# Fitting nanobody loops to a DUF1844 protein

A surface that mixes oily and charged side chains poses a chemical problem: a binder has to cover the hydrophobic parts without stranding the polar groups that it cuts off from water. The target here, a DUF1844 domain-containing protein from a Planctomycetota bacterium, offers such a surface on its helices and nearby loop residues.

Target sequence: MTDEEKTAADAPLPGGNFRLFVQKLGYQALISMGLLDNPITNERSSNLSHAESIIDDLRMLRDKTAGNLEKDEKEHIEKVVSDLQHHFVTLQQKAGSES

Starting nanobody: QVQLQESGGGLVQPGGSLRLSCAASGSTSDIFLMGWYRQDPGKGRELVALILPVFLTQYAGSVKGRFTISRDNAKNTVYLEMSSLKPEDTAVYYCNARSLSRERGVQDFWGQGTQVTVSS

The predicted pose of the binder on its target:
Amino acid sequence: MTDEEKTAADAPLPGGNFRLFVQKLGYQALISMGLLDNPITNERSSNLSHAESIIDDLRMLRDKTAGNLEKDEKEHIEKVVSDLQHHFVTLQQKAGSES
Amino acid sequence: QVQLQESGGGLVQPGGSLRLSCAASGSTSDIFLMGWYRQDPGKGRELVALILPVFLTQYAGSVKGRFTISRDNAKNTVYLEMSSLKPEDTAVYYCNARSLSRERGVQDFWGQGTQVTVSS
């Protein structure tokens, strides 16, 4: 692992680490779901359509890379997609049950 | 209800190290994030480090390379390893847990705080 623990701000390798890219997208999805604070404003806000788009991108990435990942890379993206989808569904169900 | 039990704070000299611990108990199954915040006198709480189960970590710029957050999922416990401590790190450190449920949405839980003092 090369990013936050090593030199997260200035990783020198072009294209970056696959795990780090998945983490970046997951982080953005969580912010878009209102589950993490926006790091600039320190406030939470949500855009579920944007979050859904990011989760869809992660699922496409998982599917397109199937068979070409190291075991820990595969497990990581699968867990990220599963957790994000679970949170997204929970938020959808909460919104749909309000009336 | 989630209860957070912090430990490990104290007085240390500049350049020293401390390890903070925070154990979560109660209704912990909906917790998706834990982290540490600190409060400087005269300011609000600021993020120090956070961690999610999928190895997503985030650090404040001022602590990168000196602090490490980790989690023991079996114990619902997070740790903050602090090294190369500076007087500027003096603050009350609070553990945070964040949960998501259908019934209650997003909720934050906080510990009582533990004092870290870095002084010669």
């Amino acid at each position: 692992m090369t990013d936050e623990e090593k030199t997260a701000a200035d990783a020198p390798l072009p294209g970056g680490n696959f795990r780090l890219f998945v983490q970046k997208l997951g982080y953005q999805a969580l912010i878009s779901m209102g589950l993490l604070d926006n790091p600039i404003t320190n406030e939470r806000s949500s855009n579920l359509s944007h979050a859904e788009s990011i989760i869809d991108d992660l699922r496409m990435l998982r599917d397109k890379t199937a068979g070409n990942l190291e075991k820990d890379e595969k497990e990581h993206i699968e867990k990220v997609v599963s957790d994000l989808q679970h949170h997204f569904v929970t938020l959808q169900q909460k919104a749909g049950s309000e009336s | 209800q989630v209860q957070l039990q912090e430990s490990g704070g104290g007085l240390v000299q500049p350049g020293g190290s401390l390890r903070l611990s925070c154990a979560a108990s109660g209704s912990t199954s909906d917790i998706f994030l834990m982290g540490w915040y600190r409060q400087d006198p005269g300011k609000g709480r600021e993020l120090v480090a956070l961690i999610l189960p999928v190895f997503l970590t985030q650090y404040a710029g001022s602590v990168k390379g000196r602090f490490t957050i980790s989690r023991d999922n079996a114990k619902n416990t997070v740790y903050l390893e602090m090294s190369s401590l500076k007087p500027e790190d003096t603050a009350v450190y609070y553990c945070n847990a964040r949960s998501l449920s259908r019934e209650r949405g997003v909720q934050d839980f906080w510990g009582q705080g533990t004092q870290v003092t870095v002084s010669s």

All structures and outcomes here come from computational prediction, and real binding may differ. Residues are numbered sequentially along each chain, without an antibody numbering scheme.

At the start, the binder's CDR1 lies against target L35, L36 and H87. CDR2 reaches target Y27, L30 and V80, while CDR3 spans target L35, D37, R44 and the helix around L91. Each candidate is compared with the parent sequence, the best design so far, and its substitutions are kept only if it comes out ahead.

## 1. L33→Y / L52→G / S101→A

This candidate scores far below the starting design, and the model cannot place it reliably. In the parent, binder L33 rests against target L36 and binder L52 against target L30, while S101 in CDR3 is peripheral. Enlarging one leucine and stripping away the other's side chain may spoil the hydrophobic fit.

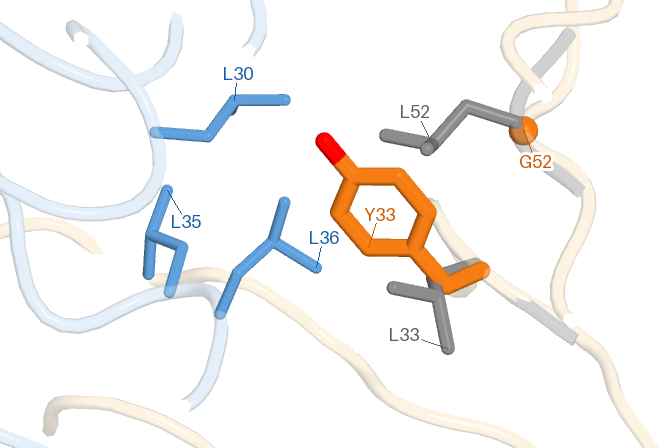
L33→Y and L52→G near target L30, L35 and L36, with the variant overlaid on the parent's pose, old side chains in gray, new ones in orange and target residues in blue. Only one of the repeated predictions is pictured each time, with dashes for its possible hydrogen bonds; the text goes by what most predictions agree on, which may be fewer bonds.

## 2. F32→Y / V54→D / F55→W

The trio is predicted to be severely damaging. Binder Y32 adds a hydrogen bond to the backbone of target L35, and binder W55 reaches target G26, L30, H76, V80 and D83. However, the pose shifts, and binder D54 gives up valine's contacts with target H76, K79 and V80 for a backbone hydrogen bond to R19. Attractive new contacts do not guarantee a better complex.

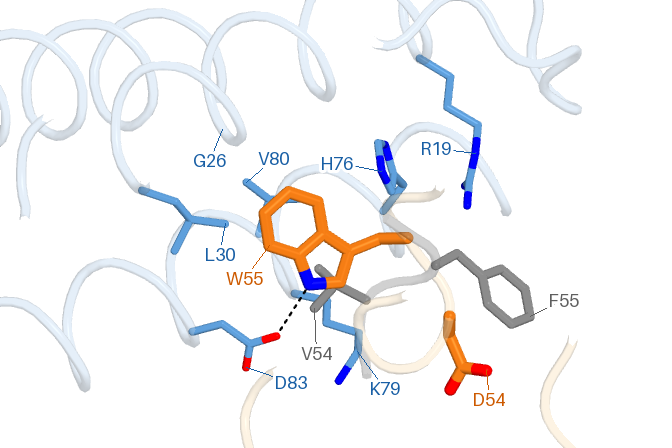
F55→W and V54→D with target R19, G26, L30, H76, K79, V80 and D83.

## 3. L100→D / R102→P

The result is a much poorer predicted binder, with no dependable pose. Binder L100 normally nestles among target L35, H87, T90 and L91, where a carboxylate would probably be costly to bury. Proline also replaces the arginine lying against target Q93 and restricts the CDR3 backbone, so either substitution could be responsible.

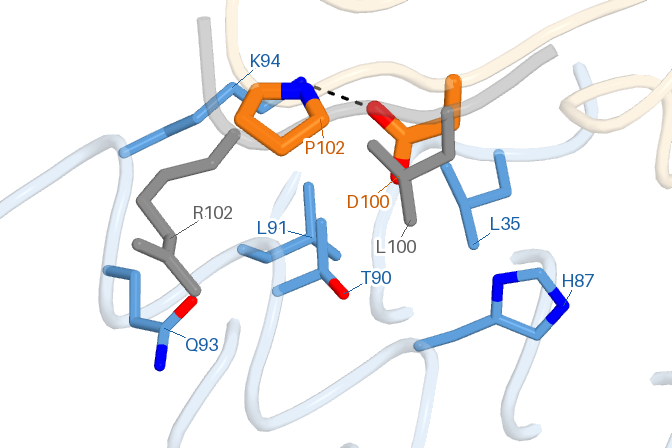
L100→D and R102→P with target L35, H87, T90, L91, Q93 and K94.

## 4. F55→Q / R102→S

This pair comes out behind in the prediction. Binder F55 only grazes target R19 and Q23, and glutamine there finds no consistent partner. Binder S102 still meets target Q93, but binder V54 loses touch with target K79. The aromatic ring may help seat CDR2 despite making little direct contact.

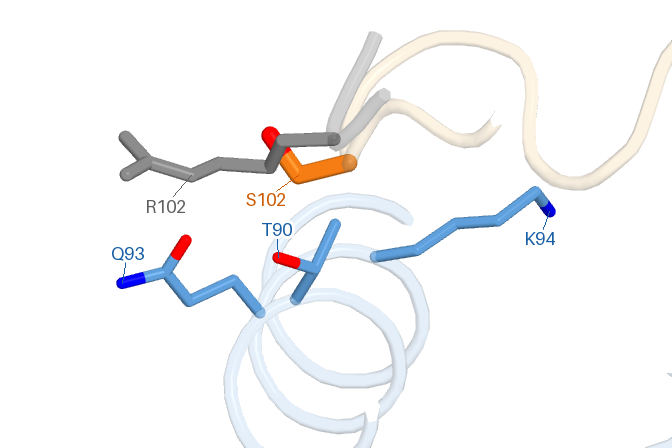
R102→S beside target T90, Q93 and K94.

## 5. L33→V / V54→H / R98→Y / R102→Y

Together these substitutions are predicted to be very harmful, and the binder's position becomes uncertain. They alter residues facing target L36, V80 and Q93, and remove binder R98, which hydrogen-bonds to the backbone of target L35 and pairs with target D37. Tyrosine cannot supply that salt bridge, though with all three loops changed, the cause stays unresolved.

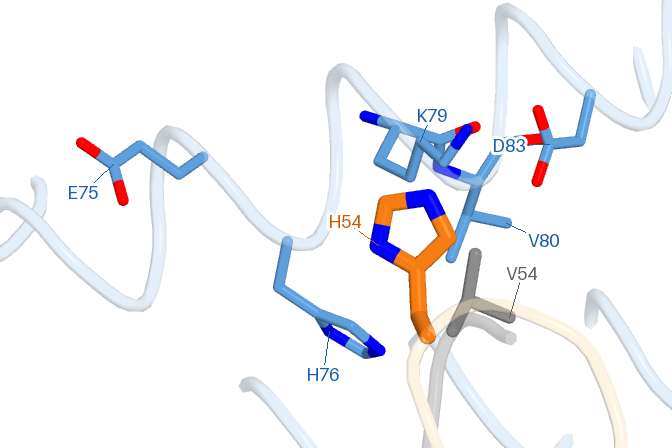
V54→H, overlaid on the parent's pose, near target H76, K79, V80 and D83.

## 6. L50→N / R102→Y / D108→N

The candidate scores well below the parent and yields no trustworthy complex. Binder L50, at the fringe of target L36, turns polar, and a rigid ring replaces the flexible arginine beside target Q93. Neutralizing binder D108 also removes the charge that pairs with target R44. These costs cannot be separated here.

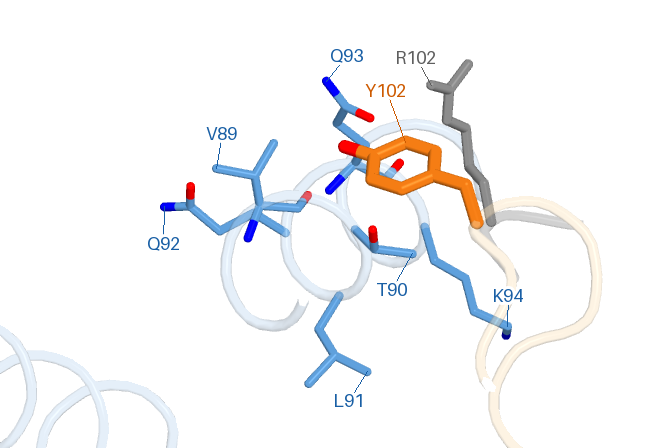
R102→Y, overlaid on the parent's pose, near target T90, L91, Q93 and K94.

## 7. T57→G / R102→F / E103→Y

This combination falls far behind in the prediction, again without a reliable pose. Binder T57 has no lasting target partner and binder E103 only skims target K94, so lost contacts explain little. Glycine may loosen CDR2, or the adjacent rings may suit the polar surroundings of target Q93 and K94 poorly.

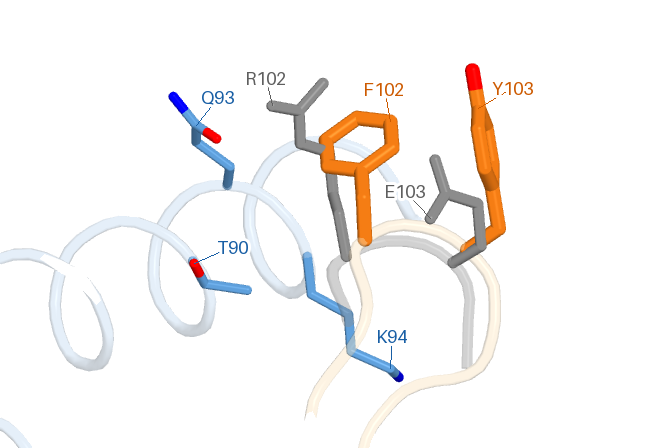
R102→F and E103→Y, overlaid on the parent's pose, near target T90, Q93 and K94.

## 8. S101→T / R102→Y / E103→D / G105→A

This CDR3 variant is a far poorer predicted binder, which the model cannot position with confidence. The changes at 101, 103 and 105 are chemically modest and affect residues that merely brush target T90 or K94. Every candidate so far with an aromatic at binder position 102 has lost its pose, which casts suspicion on the ring, although it never appears alone.

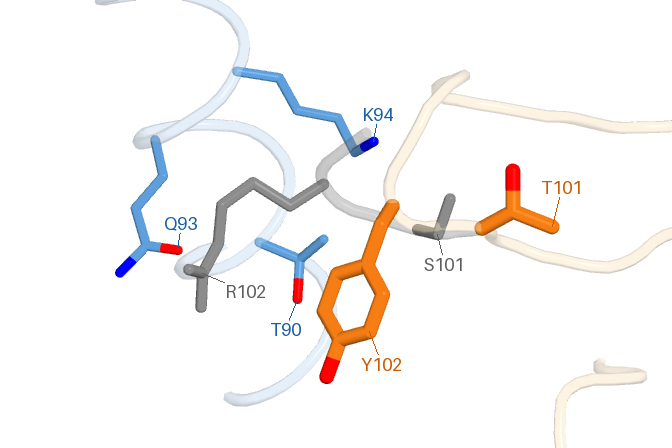
R102→Y and S101→T with target T90, Q93 and K94.

## 9. F55→W / E103→K

This pair is predicted to be advantageous and gives the new parent sequence. Where phenylalanine hardly engaged, binder W55 lies against target G26, L30, V80, D83 and L84. It hydrogen-bonds to D83 and makes a backbone hydrogen bond with target H76. Binder V54 releases target V80 and gains a backbone hydrogen bond to target R19.

Tryptophan suits such a spot because it combines a broad hydrophobic face with an NH donor. Since binder K103 stays marginal at target K94, W55 is the likelier source of the gain. Its presence in candidate 2 shows that context still matters.

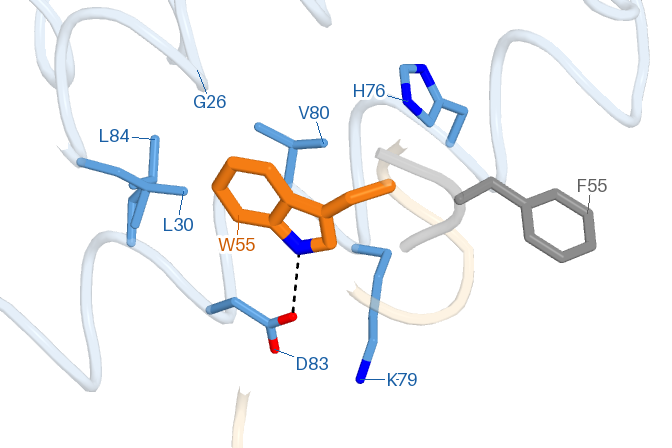
F55→W among target G26, L30, H76, K79, V80, D83 and L84.

## 10. L52→H / V54→D

The variant scores far below the new parent. The pose shifts: binder H52 meets target Y27 instead of skirting L30, and binder D54 leaves target R19, H76 and K79 for a salt bridge with K24. Binder W55 loses its hydrogen bond to target H76 and its packing against D83. The new charge pair apparently does not make up for the displacement of CDR2.

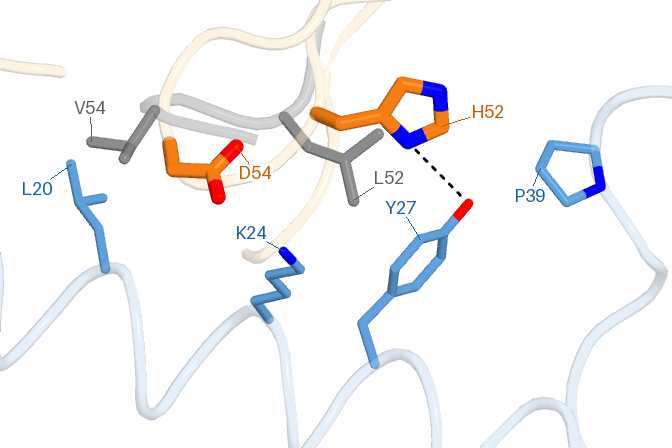
V54→D and L52→H near target L20, K24, Y27 and P39, with the old binder overlaid on the new pose.

## 11. P53→W / Q58→W / R98→E

These substitutions are predicted to be highly damaging and leave the binding geometry unresolved. Bulky rings replace binder P53, at the edge of target K79, and binder Q58, which hydrogen-bonds to target Y27. Glutamate at binder position 98 cannot donate arginine's hydrogen bond to the target L35 backbone. Crowding and the charge reversal are both plausible causes.

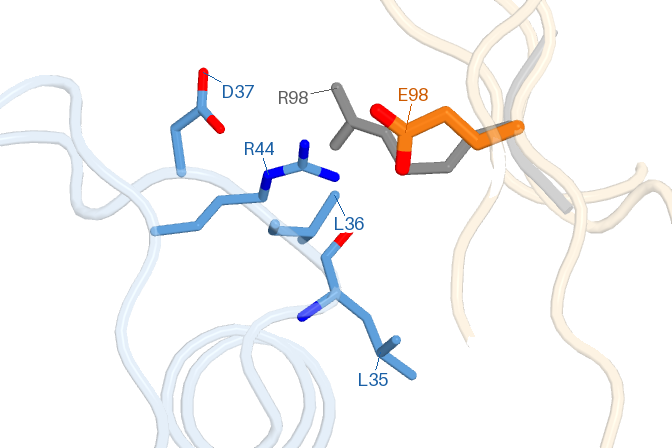
R98→E, overlaid on the parent's pose, near target L35, L36, D37 and R44.

## 12. V54→L / L56→R

This candidate comes out far behind in the prediction, and it docks differently. Binder L54 lies against target L20, F21 and K24, away from valine's partners R19, H76 and K79. Binder R56 scarcely reaches target Y27, whereas leucine covered both Q23 and Y27. A compact hydrophobic group probably suits that ring better than a long, charged one.

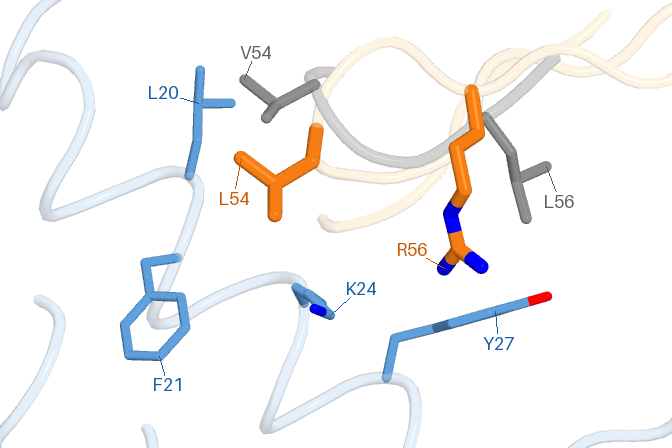
V54→L and L56→R near target L20, F21, K24 and Y27, with the old binder overlaid on the new pose.

## 13. Q58→G / Y59→D / R102→S / V106→I

The set is predicted to be harmful. Binder I106 fits more closely than valine against target G34, L35 and R44 and reaches L91, and binder K103 gains a backbone hydrogen bond to target K94. However, binder G58 abandons target Y27, binder S102 loses arginine's hydrogen bond to target Q93, and binder D59 has no regular partner. Uncovering Y27 may outweigh the gains.

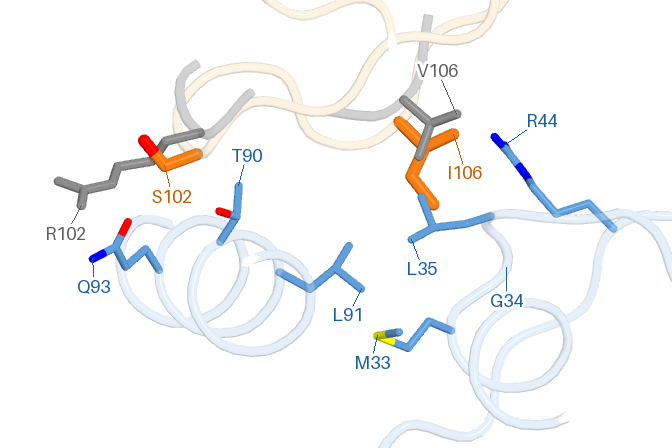
V106→I and R102→S with target G34, L35, R44, T90, L91 and Q93.

## 14. F32→Y / L33→M / R98→E / R102→T

This variant scores below the parent despite several new contacts. Binder Y32 hydrogen-bonds to target R44 and the L35 backbone, binder M33 settles against target L36, and binder T102 touches target T90 and Q93. Binder E98 forms a salt bridge with target R44, but binder D108 loses its own, so one charge pair merely replaces another. Arginine's hydrogen bond to target L35 disappears, as do CDR2's backbone bonds to target R19 and H76, and these losses may tip the balance.

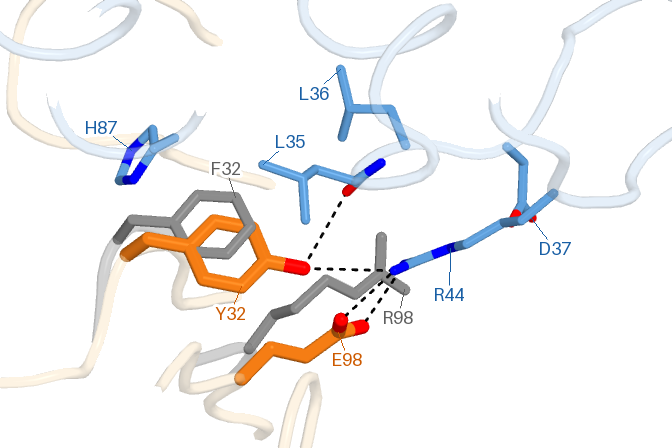
F32→Y and R98→E with target L35, L36, D37, R44 and H87.

## 15. F32→P / R102→V / R104→Y

The outcome is a poorer predicted binder. Binder P32 keeps contact with target H87 but not L35, binder V102 lies against target T90 and Q93, and binder Y104 remains peripheral. Gains elsewhere include a hydrogen bond from binder D30 to target H86, yet CDR2 loses hydrogen bonds to target R19, Y27 and H76. Removing the ring that spans target L35 and H87 is a plausible culprit.

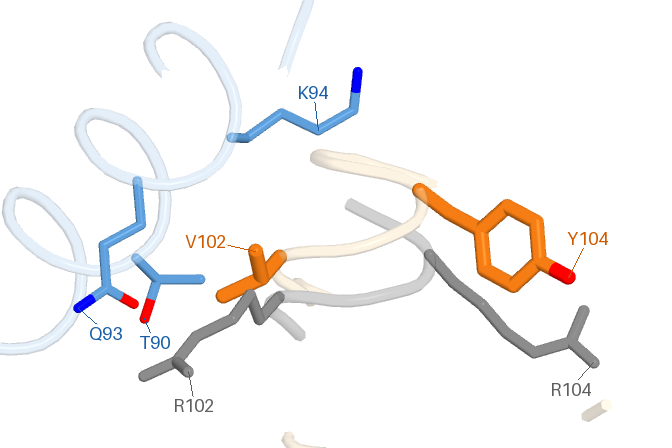
R102→V and R104→Y beside target T90, Q93 and K94.

## 16. Q58→I / R102→V / R104→D

This candidate comes out ahead in the prediction and becomes the parent sequence. Binder I58 gives up the hydrogen bond to target Y27 but still covers the residue. Binder V102 likewise trades a hydrogen bond to target Q93 for contact with both T90 and Q93, and binder V106 closes in on target L35.

Exposed hydrogen bonds compete with water, so branched hydrophobic side chains can be reasonable replacements. Binder D104 hardly meets target K94, though removing positive charge near that lysine could help. No single substitution can claim the gain, and V102 also occurs in candidate 15.

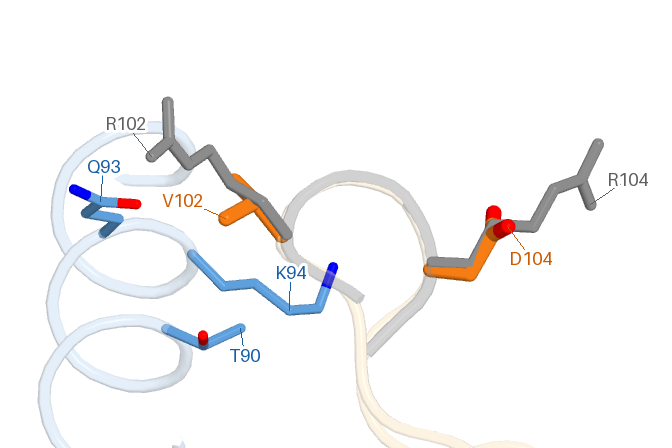
R102→V and R104→D beside target T90, Q93 and K94.

## 17. F32→Y / L52→H / P53→S / V54→D

The combination is predicted to be helpful, and all of it is carried forward. Binder Y32 keeps phenylalanine's contacts and adds a hydrogen bond to the target L35 backbone. Binder H52 rests against target L30 and hydrogen-bonds to H87, binder S53 hydrogen-bonds to target D83, and binder D54 lies against target K79. Binder R98 regains its salt bridge with target D37, while the binder's bonds from W55 to target H76 and from D108 to target R44 are lost.

H52 and D54 together fared badly in candidate 10. Replacing the rigid proline with serine may let CDR2 accommodate them, but Y32 and the updated parent could also account for the difference.

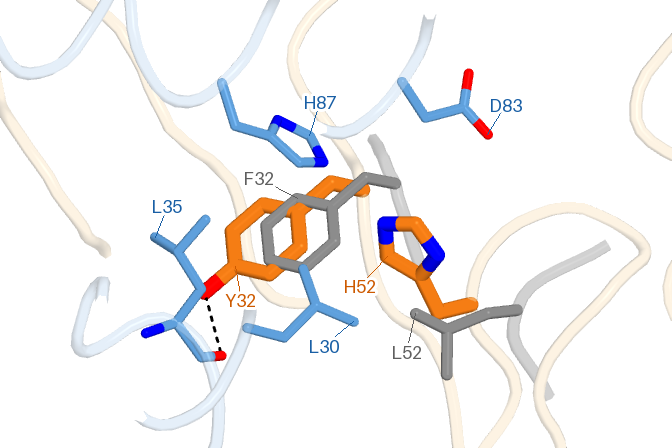
F32→Y and L52→H with target L30, L35, D83 and H87.

## 18. L56→I / R98→K / D104→F / G105→F

This variant scores far below the parent. Binder K98 loses the interactions with target L35 and D37 yet stays near the like-charged R44, suggesting that arginine's shape and hydrogen-bond donors matter beyond its charge. Binder I56 exchanges target Y27 for G26, binder W55 slips off target L30, and binder V102 leaves target T90 and Q93. Binder F105 does reach target L91 and K94, but binder F104 finds no stable partner.

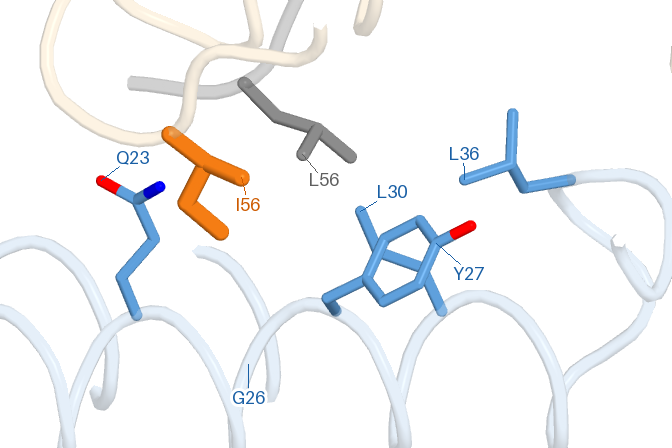
L56→I with target Q23, G26, Y27, L30 and L36.

## What this target wants from a binder

Candidate 17 is the best design overall. It scores far above the start, has a confidently predicted interface, and combines the substitutions from candidates 9, 16 and 17.

Final sequence: QVQLQESGGGLVQPGGSLRLSCAASGSTSDIYLMGWYRQDPGKGRELVALIHSDWLTIYAGSVKGRFTISRDNAKNTVYLEMSSLKPEDTAVYYCNARSLSVKDGVQDFWGQGTQVTVSS

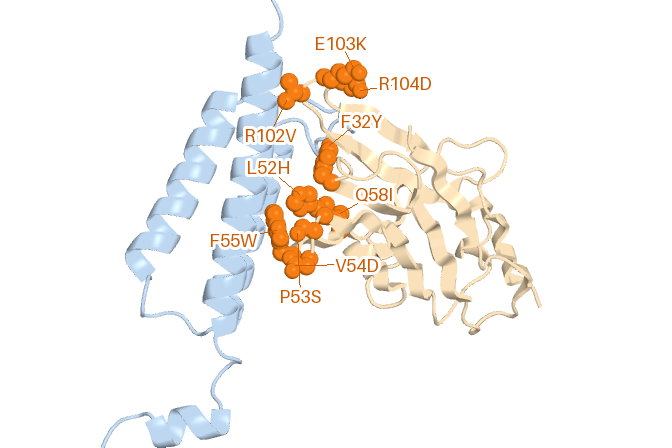
The whole final complex, with the target in pale blue, the binder in pale orange and side chains that differ from the start as orange spheres.

The predictions favor a hydrophobic center with well-placed hydrogen bonds around it. In the binder's CDR2, W55 covers target G26, L30, V80 and L84 while bonding to D83, and aliphatic L56 and I58 cover target Y27. The binder's polar H52, S53 and D54, facing target H87, D83 and K79 respectively, are supported only as a group and alongside Y32.

Around target L35, the favored binder residues are an aromatic at 32, leucines at 33 and 100, and an arginine at 98 that can reach both the L35 backbone and D37. A compact valine at binder position 102 fits against target T90, Q93 and K94.

The predictions argue against aromatics or proline at binder position 102, charge at 56 or 100, glycine at 52 or 58, and replacing R98, though each was tried only with other substitutions. Above all, they disfavor new contacts that come at the cost of moving CDR2 out of its site.